# A nanobody against a Bacteroidota metal-sulfur cluster assembly factor

The surface covered by the nanobody centres on an exposed β-strand of the target, a metal-sulfur cluster assembly factor from Bacteroidota. Nonpolar side chains from nearby helices lie alongside the strand, and acidic residues dot the rim. Every structure and every effect on binding described here is a computed prediction rather than a measurement.

Target sequence: METKAPDTLERVLETLKYIIDPEIGINIVDLGLVYKVTAEEERIYIELTLTTKGCPMSGTITTATQQILKRMFPTHGIEVELVWWPMWSPELITDEGRRQLDKM

Starting nanobody: QVQLVESGGGLVQVGGSLRLSCVVSGSISIIGPMGWYRQAPGKRREMVADIAINGAAIYAGSVKGRFTISRDNAKKTSYLQMNNVKPEDTGVYYCRLSGRDSYWGQGTQVTVSS

Numbering is sequential along each chain and follows no antibody scheme. At the start, the binder's CDR1 runs along the target's Y35 to A39, CDR2 reaches the target's L13, V29 and L92, and CDR3 meets the target's K36 and E81. All mutations are in the binder, and each trial is built on and compared with the running best.

## Trial 1: S29F and R100P

S29 in CDR1 rests against the target's L9 and shares a backbone hydrogen bond with A39, while R100 in CDR3 forms a salt bridge with the target's E81. The double mutant underperforms in silico by a wide margin, and the starting design stays.

The variant cannot be placed reliably on the target. The ring may crowd CDR1, and proline removes a charge while stiffening CDR3, but the two effects cannot be separated.

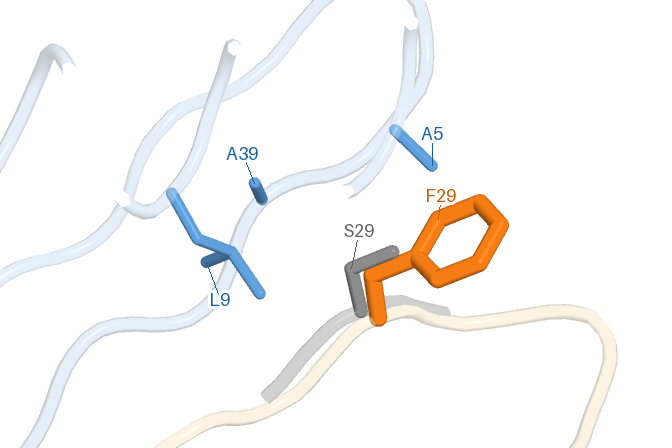
S29F beside the target's A5, L9 and A39, with the old side chain in gray, the new one in orange and target residues in blue. Only one of the repeated predictions is pictured each time, with dashes for its possible hydrogen bonds; a bond that most other predictions lack is treated as absent in the text.

## Trial 2: S29G and I30V

S29 contacts the target's L9 and A39, and its CDR1 neighbour I30 lies against the target's K36 and T38. The pair comes out level in the prediction and is not kept.

G29 loses L9 but retains the backbone bond to A39, and V30 touches only K36. The main chain seems to matter more here than the trimmed atoms.

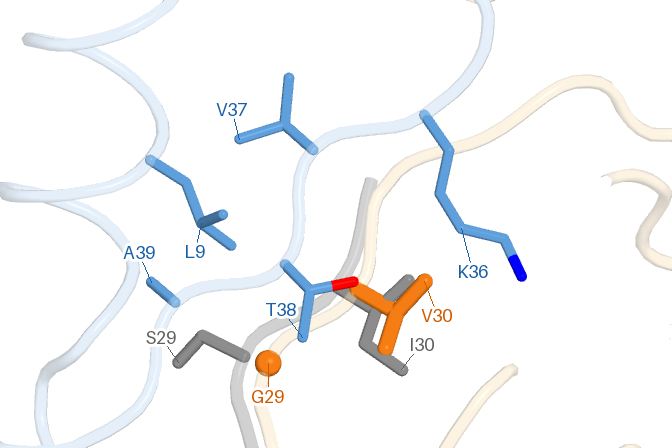
S29G and I30V with the target's L9, K36, V37, T38 and A39.

## Trial 3: I53W

I53 in CDR2 nestles among the target's L13, V34 and Y35. Tryptophan is predicted to weaken binding, so isoleucine stays.

No dependable binding mode emerges. The broad indole probably fits poorly into a nonpolar site that accommodates a compact, branched side chain.

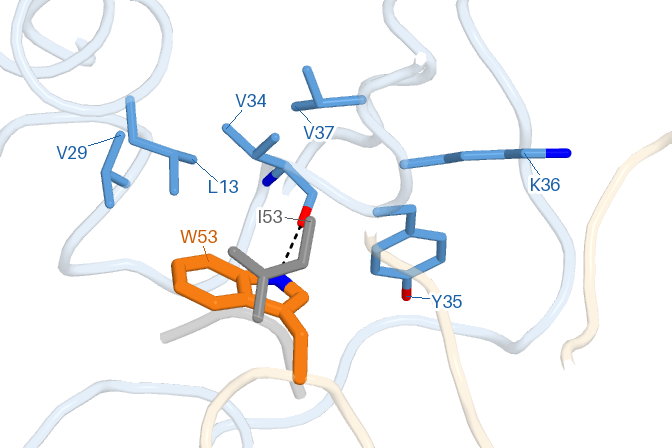
I53W with the target's L13, V29 and V34 to V37.

## Trial 4: S29D and I58K

S29 sits by the target's L9 and A39, while I58 in CDR2 only grazes the target's E91. This variant outperforms the start in silico and becomes the running best.

K58 lies along E91 and forms a salt bridge with it. D29 keeps the serine's contacts but brings a like charge near the target's D7. The new ion pair is a plausible source of the gain, although neither mutation is tested alone.

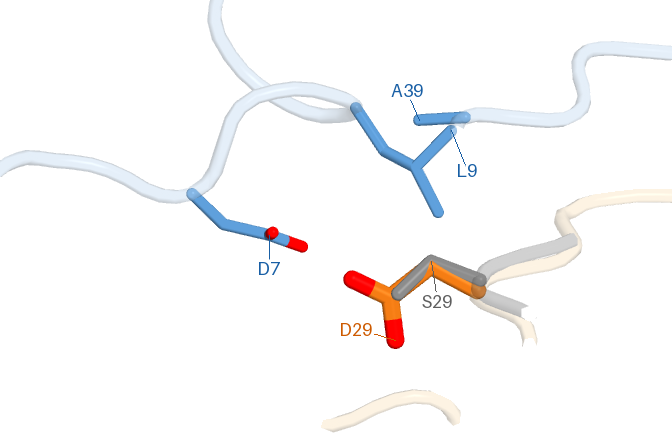
S29D with the target's D7, L9 and A39.

## Trial 5: R100N

In the running best, the binder's R100 only brushes the target's K36, Y45 and E47. Asparagine leaves predicted binding essentially unchanged and is not adopted.

N100 makes glancing contact with K36 and E47. With no firm salt bridge in this pose, there is apparently little to lose.

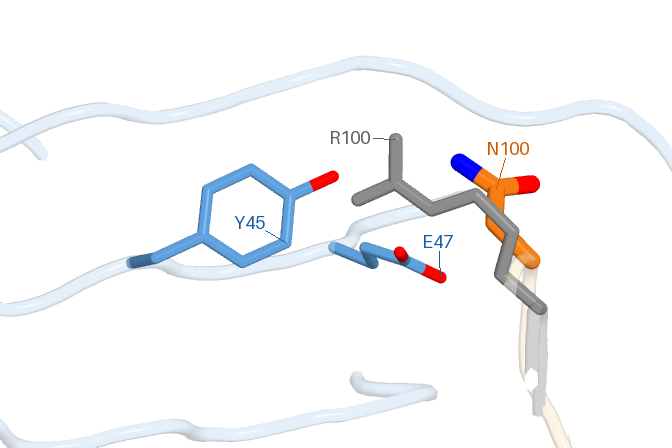
R100N near the target's Y45 and E47.

## Trial 6: I31Y

I31 in CDR1 presses against the target's L9 and L13, and its backbone hydrogen-bonds to that of V37. Tyrosine comes out behind in the prediction and is dropped.

The model finds no trustworthy pose. A large ring with a polar tip may fit badly beside the leucines and disturb the backbone pairing.

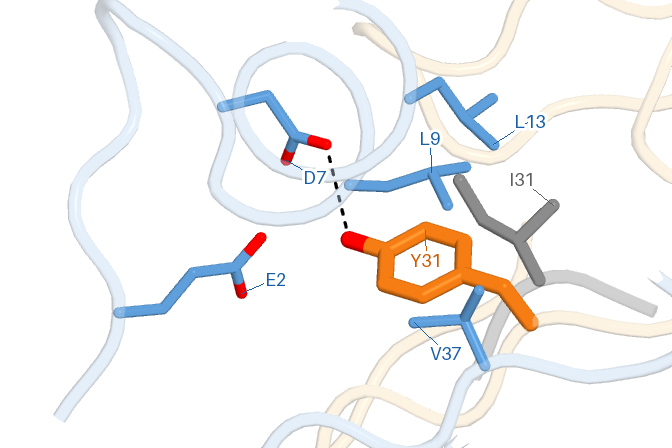
I31Y with the target's E2, D7, L9, L13 and V37.

## Trial 7: A52G

A52 in CDR2 has only marginal contact with the target's L92. The glycine variant underperforms in silico, and alanine remains.

Its placement is uncertain, and so light a contact hardly explains the loss. Glycine may loosen the loop that presents the binder's I53 and N54.

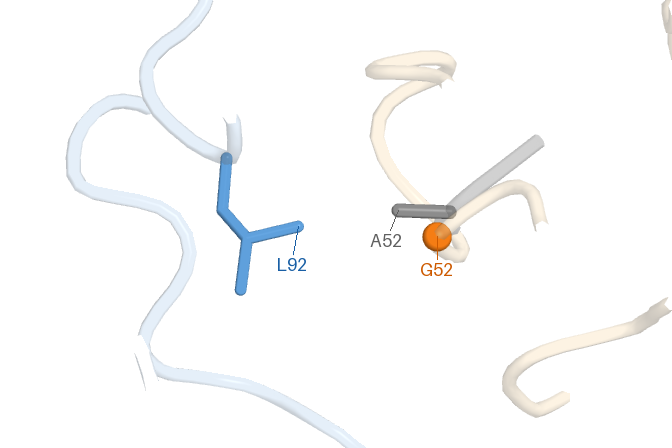
A52G next to the target's L92.

## Trial 8: D29F

The binder's D29 touches the target's L9, bonds to the A39 backbone and sits near the like-charged D7. Phenylalanine is predicted to weaken binding and is not carried forward.

The complex is no longer modelled with confidence. Any relief of repulsion seems outweighed by the ring's bulk, which may also have contributed in trial 1.

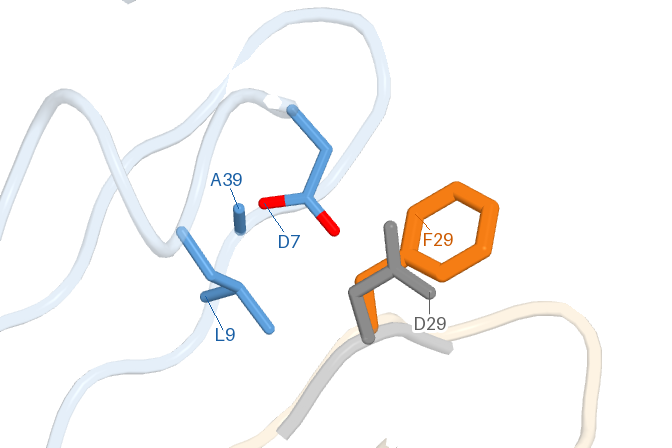
D29F with the target's D7, L9 and A39.

## Trial 9: I53M

The binder's I53 lies against the target's L13, V34 and Y35. Methionine falls behind in the prediction, leaving the running best as it is.

No well-defined pose results. Methionine is nonpolar and similar in volume but flexible and unbranched, which suggests that the site recognizes shape as well as hydrophobicity.

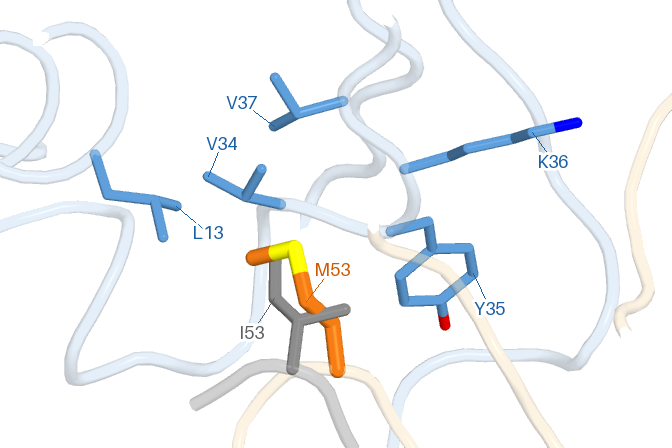
I53M with the target's L13 and V34 to V37.

## Trial 10: I30P and G32L

In CDR1, I30 leans on the target's K36, and G32 skims the target's Y35 and K36. Together the mutations are predicted to weaken binding sharply, and both are discarded.

The variant lacks a credible pose. Proline restricts the backbone and leucine adds bulk where there was none, so either could disrupt the pairing with the target strand.

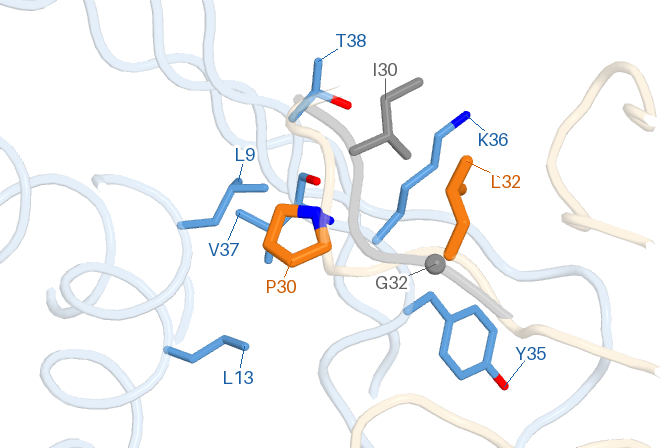
I30P and G32L, with the variant laid onto the earlier design's pose, beside the target's L9, L13 and Y35 to T38.

## Trial 11: I30V

The binder's I30 contacts the target's K36. Valine performs about the same in silico, and isoleucine is retained.

V30 preserves the contact, so the extra carbon of isoleucine appears dispensable, in agreement with trial 2.

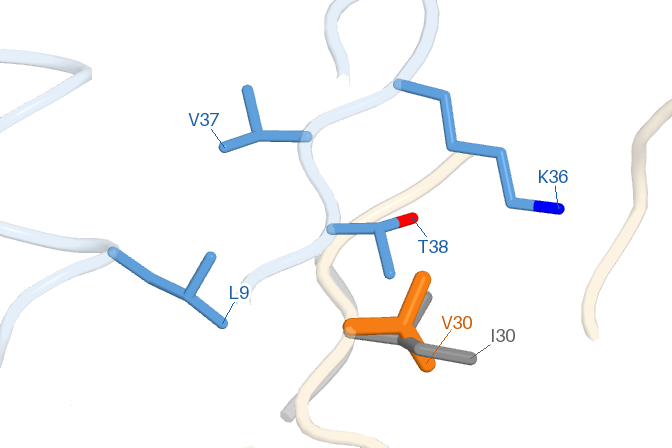
I30V with the target's L9, K36, V37 and T38.

## Trial 12: P33I

P33 in CDR1 makes only faint contact with the target's Y35. Isoleucine comes out far ahead in the prediction, and this variant becomes the running best.

I33 forms a backbone hydrogen bond with Y35, and its side chain lies against Y35 and P86. Proline has no amide hydrogen to donate, so replacing it probably lets the strand pairing extend.

Elsewhere, the binder's Y37 meets the target's W85, D50 meets P86, and K64 forms a salt bridge with E91. The binder's I53 loses the target's Y35, and its K76 loses a salt bridge with D7, suggesting that the whole nanobody settles differently.

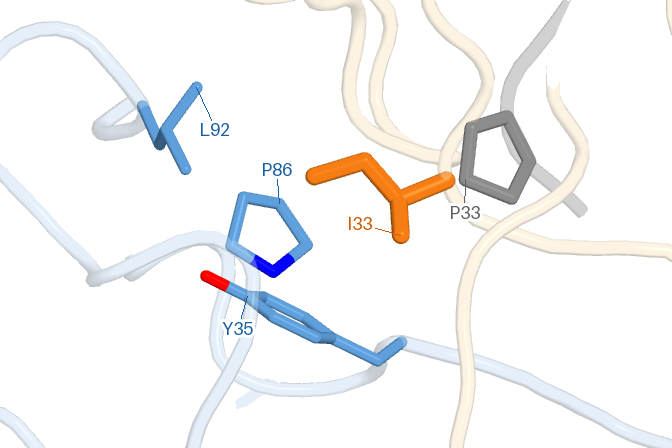
P33I with the target's Y35, P86 and L92.

## Trial 13: I31K

The binder's I31 sits among the target's L9, L13 and V37, with a backbone bond to V37. Lysine underperforms heavily in silico and is set aside.

No reliable pose is found. Burying a charge among nonpolar residues is likely to be costly, and the tyrosine result also points to a preference for a compact aliphatic group.

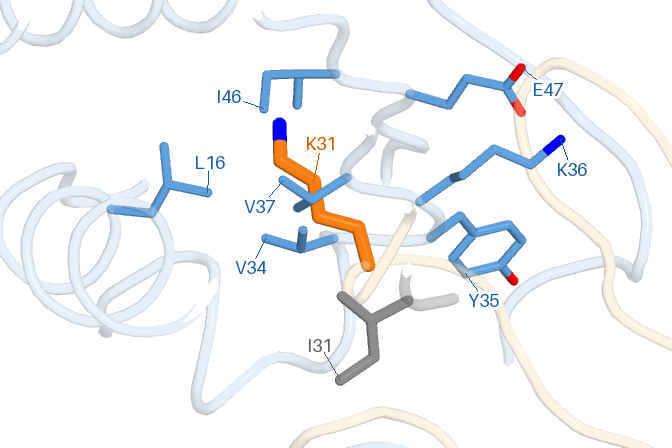
I31K, with the variant laid onto the earlier design's pose, beside the target's L16, V34 to V37, I46 and E47.

## Trial 14: I33W

The binder's I33 pairs with the backbone of the target's Y35 and touches Y35 and P86. Tryptophan is predicted to weaken binding, so isoleucine is kept.

W33 holds these contacts and adds L92. The binder's I53 gains the target's Y35 and K36, and K76 regains D7, but the binder's Y37, D50 and K64 lose the partners acquired in trial 12. The indole may prop the nanobody away from the region around the target's W85.

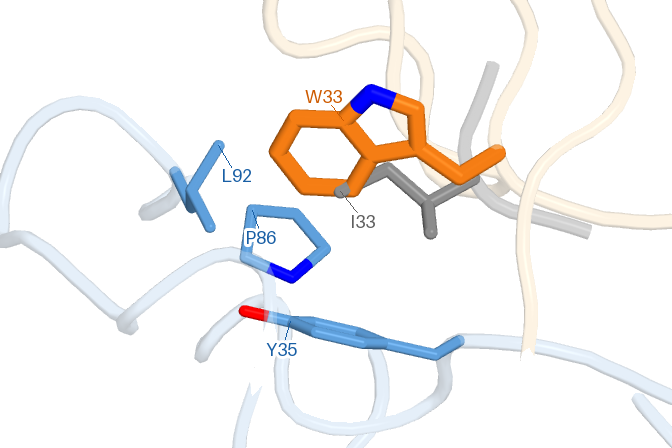
I33W with the target's Y35, P86 and L92.

## Trial 15: D101Y

D101 in CDR3 makes a hydrogen bond to the target's K36 that involves the backbone. Tyrosine comes out even in the prediction and is not taken up.

Y101 merely brushes K36, so that bond seems to contribute little in this design.

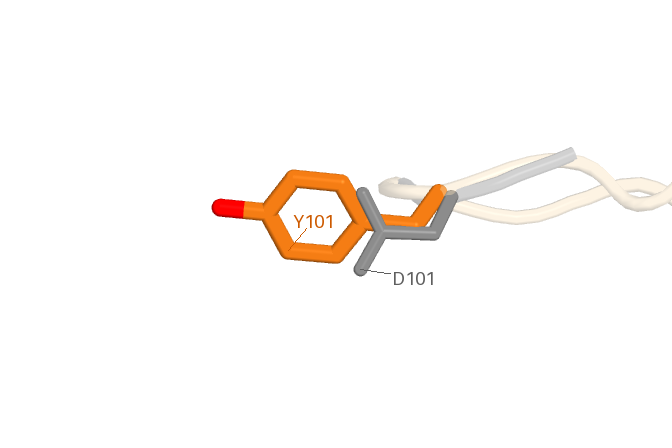
D101Y, with no target residue close enough to be drawn.

## Trial 16: I53F

The binder's I53 now contacts the target's L13 and V34. Phenylalanine comes out far behind in the prediction and is dropped.

F53 keeps both contacts and adds V29. However, the binder's N54 loses its hydrogen bonds to the backbone of the target's V29 and L92, and D101 loses its bond to K36. The ring probably displaces CDR2, trading well-aligned polar bonds for extra nonpolar contact.

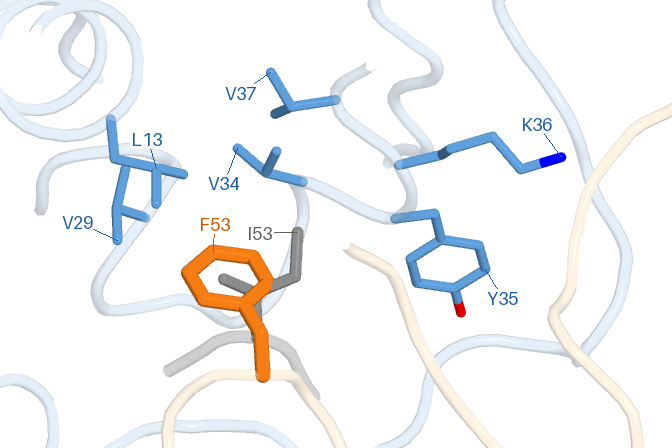
I53F with the target's L13, V29 and V34 to V37.

## Trial 17: G99T

G99 in CDR3 lightly touches the target's K36, E47 and W85. Threonine underperforms in silico, and glycine stays.

T99 has no consistent target contact. The binder's I53 gains the target's K36, but the binder's Y37, D50 and K64 part from W85, P86 and E91. A branched residue may keep CDR3 from lying close enough for those contacts to form.

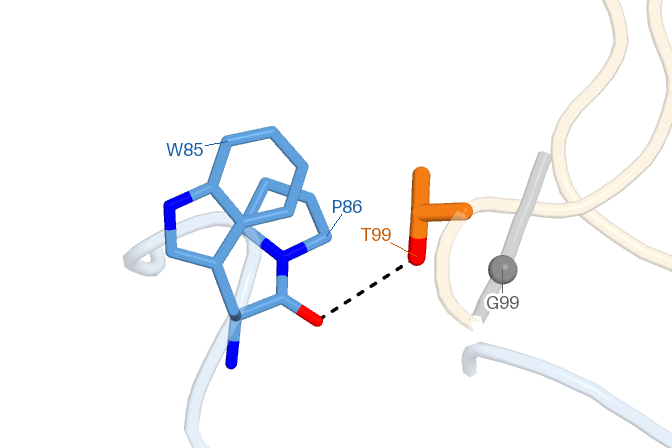
G99T near the target's W85 and P86, with the old binder laid onto the new pose.

## Trial 18: S98G

S98 in CDR3 grazes the target's Y35, K36, E47, W85 and P86. Glycine is predicted to strengthen binding and joins the running best.

G98 itself still makes only light contact. The binder's G99, though, gains a backbone hydrogen bond to the target's E47, R96 meets P86, and K58 meets L92, while I33 lets go of P86. Removing the side chain probably allows the loop to settle closer to the target.

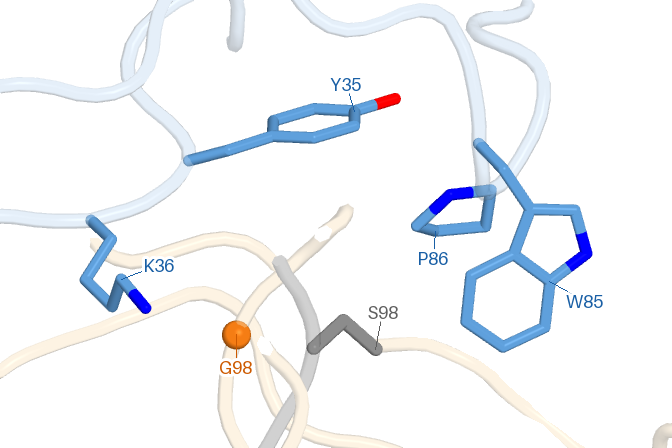
S98G with the target's Y35, K36, W85 and P86.

## Trial 19: D29P and R96S

The binder's D29 touches the target's L9 and A39, bonds to the A39 backbone and remains near D7. R96 in CDR3 lies against the target's W85 and P86. The pair neither outperforms nor underperforms appreciably in silico and is not kept.

P29 preserves the L9 and A39 contacts without the like charge, presumably making the backbone bond through its carbonyl. S96 has no lasting contact, while the binder's I33 regains P86. Both mutations may be neutral, or their effects may cancel.

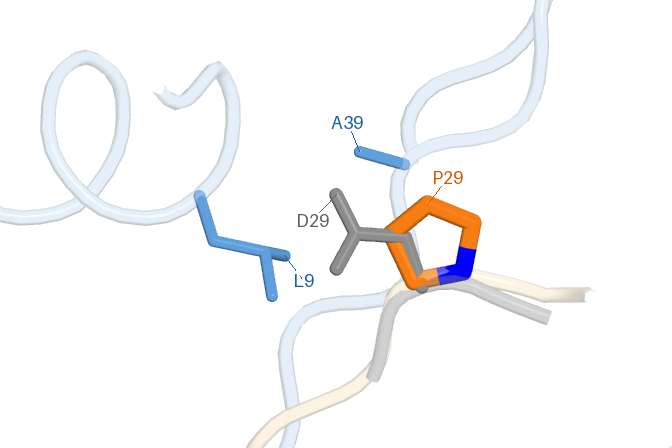
D29P with the target's L9 and A39.

## The resulting design

The overall best is the design from trial 18, which carries S29D, P33I, I58K and S98G. It comes out far ahead of the start in the prediction, and its interface is modelled with confidence.

Final nanobody: QVQLVESGGGLVQVGGSLRLSCVVSGSIDIIGIMGWYRQAPGKRREMVADIAINGAAKYAGSVKGRFTISRDNAKKTSYLQMNNVKPEDTGVYYCRLGGRDSYWGQGTQVTVSS

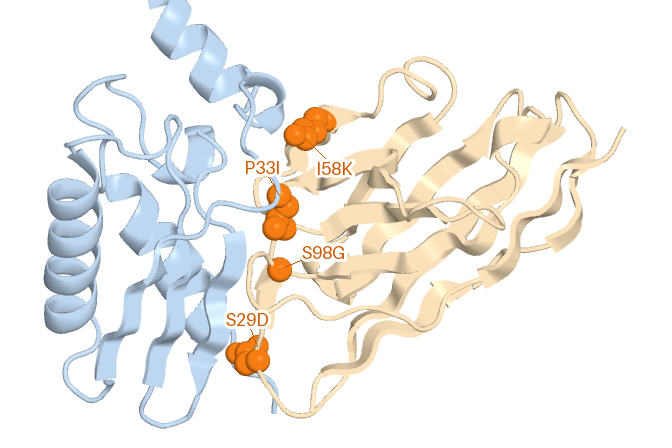
The whole final complex, with the target in pale blue, the binder in pale orange and the side chains that differ from the start as orange spheres.

## What the target wants from a binder

The predictions favor a CDR1 whose backbone pairs with the target strand, joining binder positions 29, 31 and 33 to A39, V37 and Y35. Position 33 does best with isoleucine, which offers an amide hydrogen and moderate bulk. Position 29 accepts small or compact residues, and position 30 takes isoleucine or valine.

Isoleucine is also favored at binder positions 31 and 53, against the nonpolar patch around the target's L13. Beside it, the binder's N54 bonds to the backbone of the target's V29, D30 and L92, and alanine is preferred to glycine at 52. The binder's K58 and K64 complement the target's acidic E91, though neither is tested alone.

In CDR3, the predictions favor glycine at 98 and 99, apparently letting the loop reach the target's E47 while the binder's Y37, D50, R96 and W104 cover W85 and P86. The binder's R100 bridges to the target's E81 in the final model, although positions 100 and 101 tolerate substitution in earlier designs.

The changes to avoid are aromatic rings at 29, 31 and 53, lysine at 31, methionine at 53, proline or tryptophan at 33, threonine at 99, and proline at 30 combined with leucine at 32. On this surface, close fit and intact backbone hydrogen bonds are predicted to serve better than added bulk.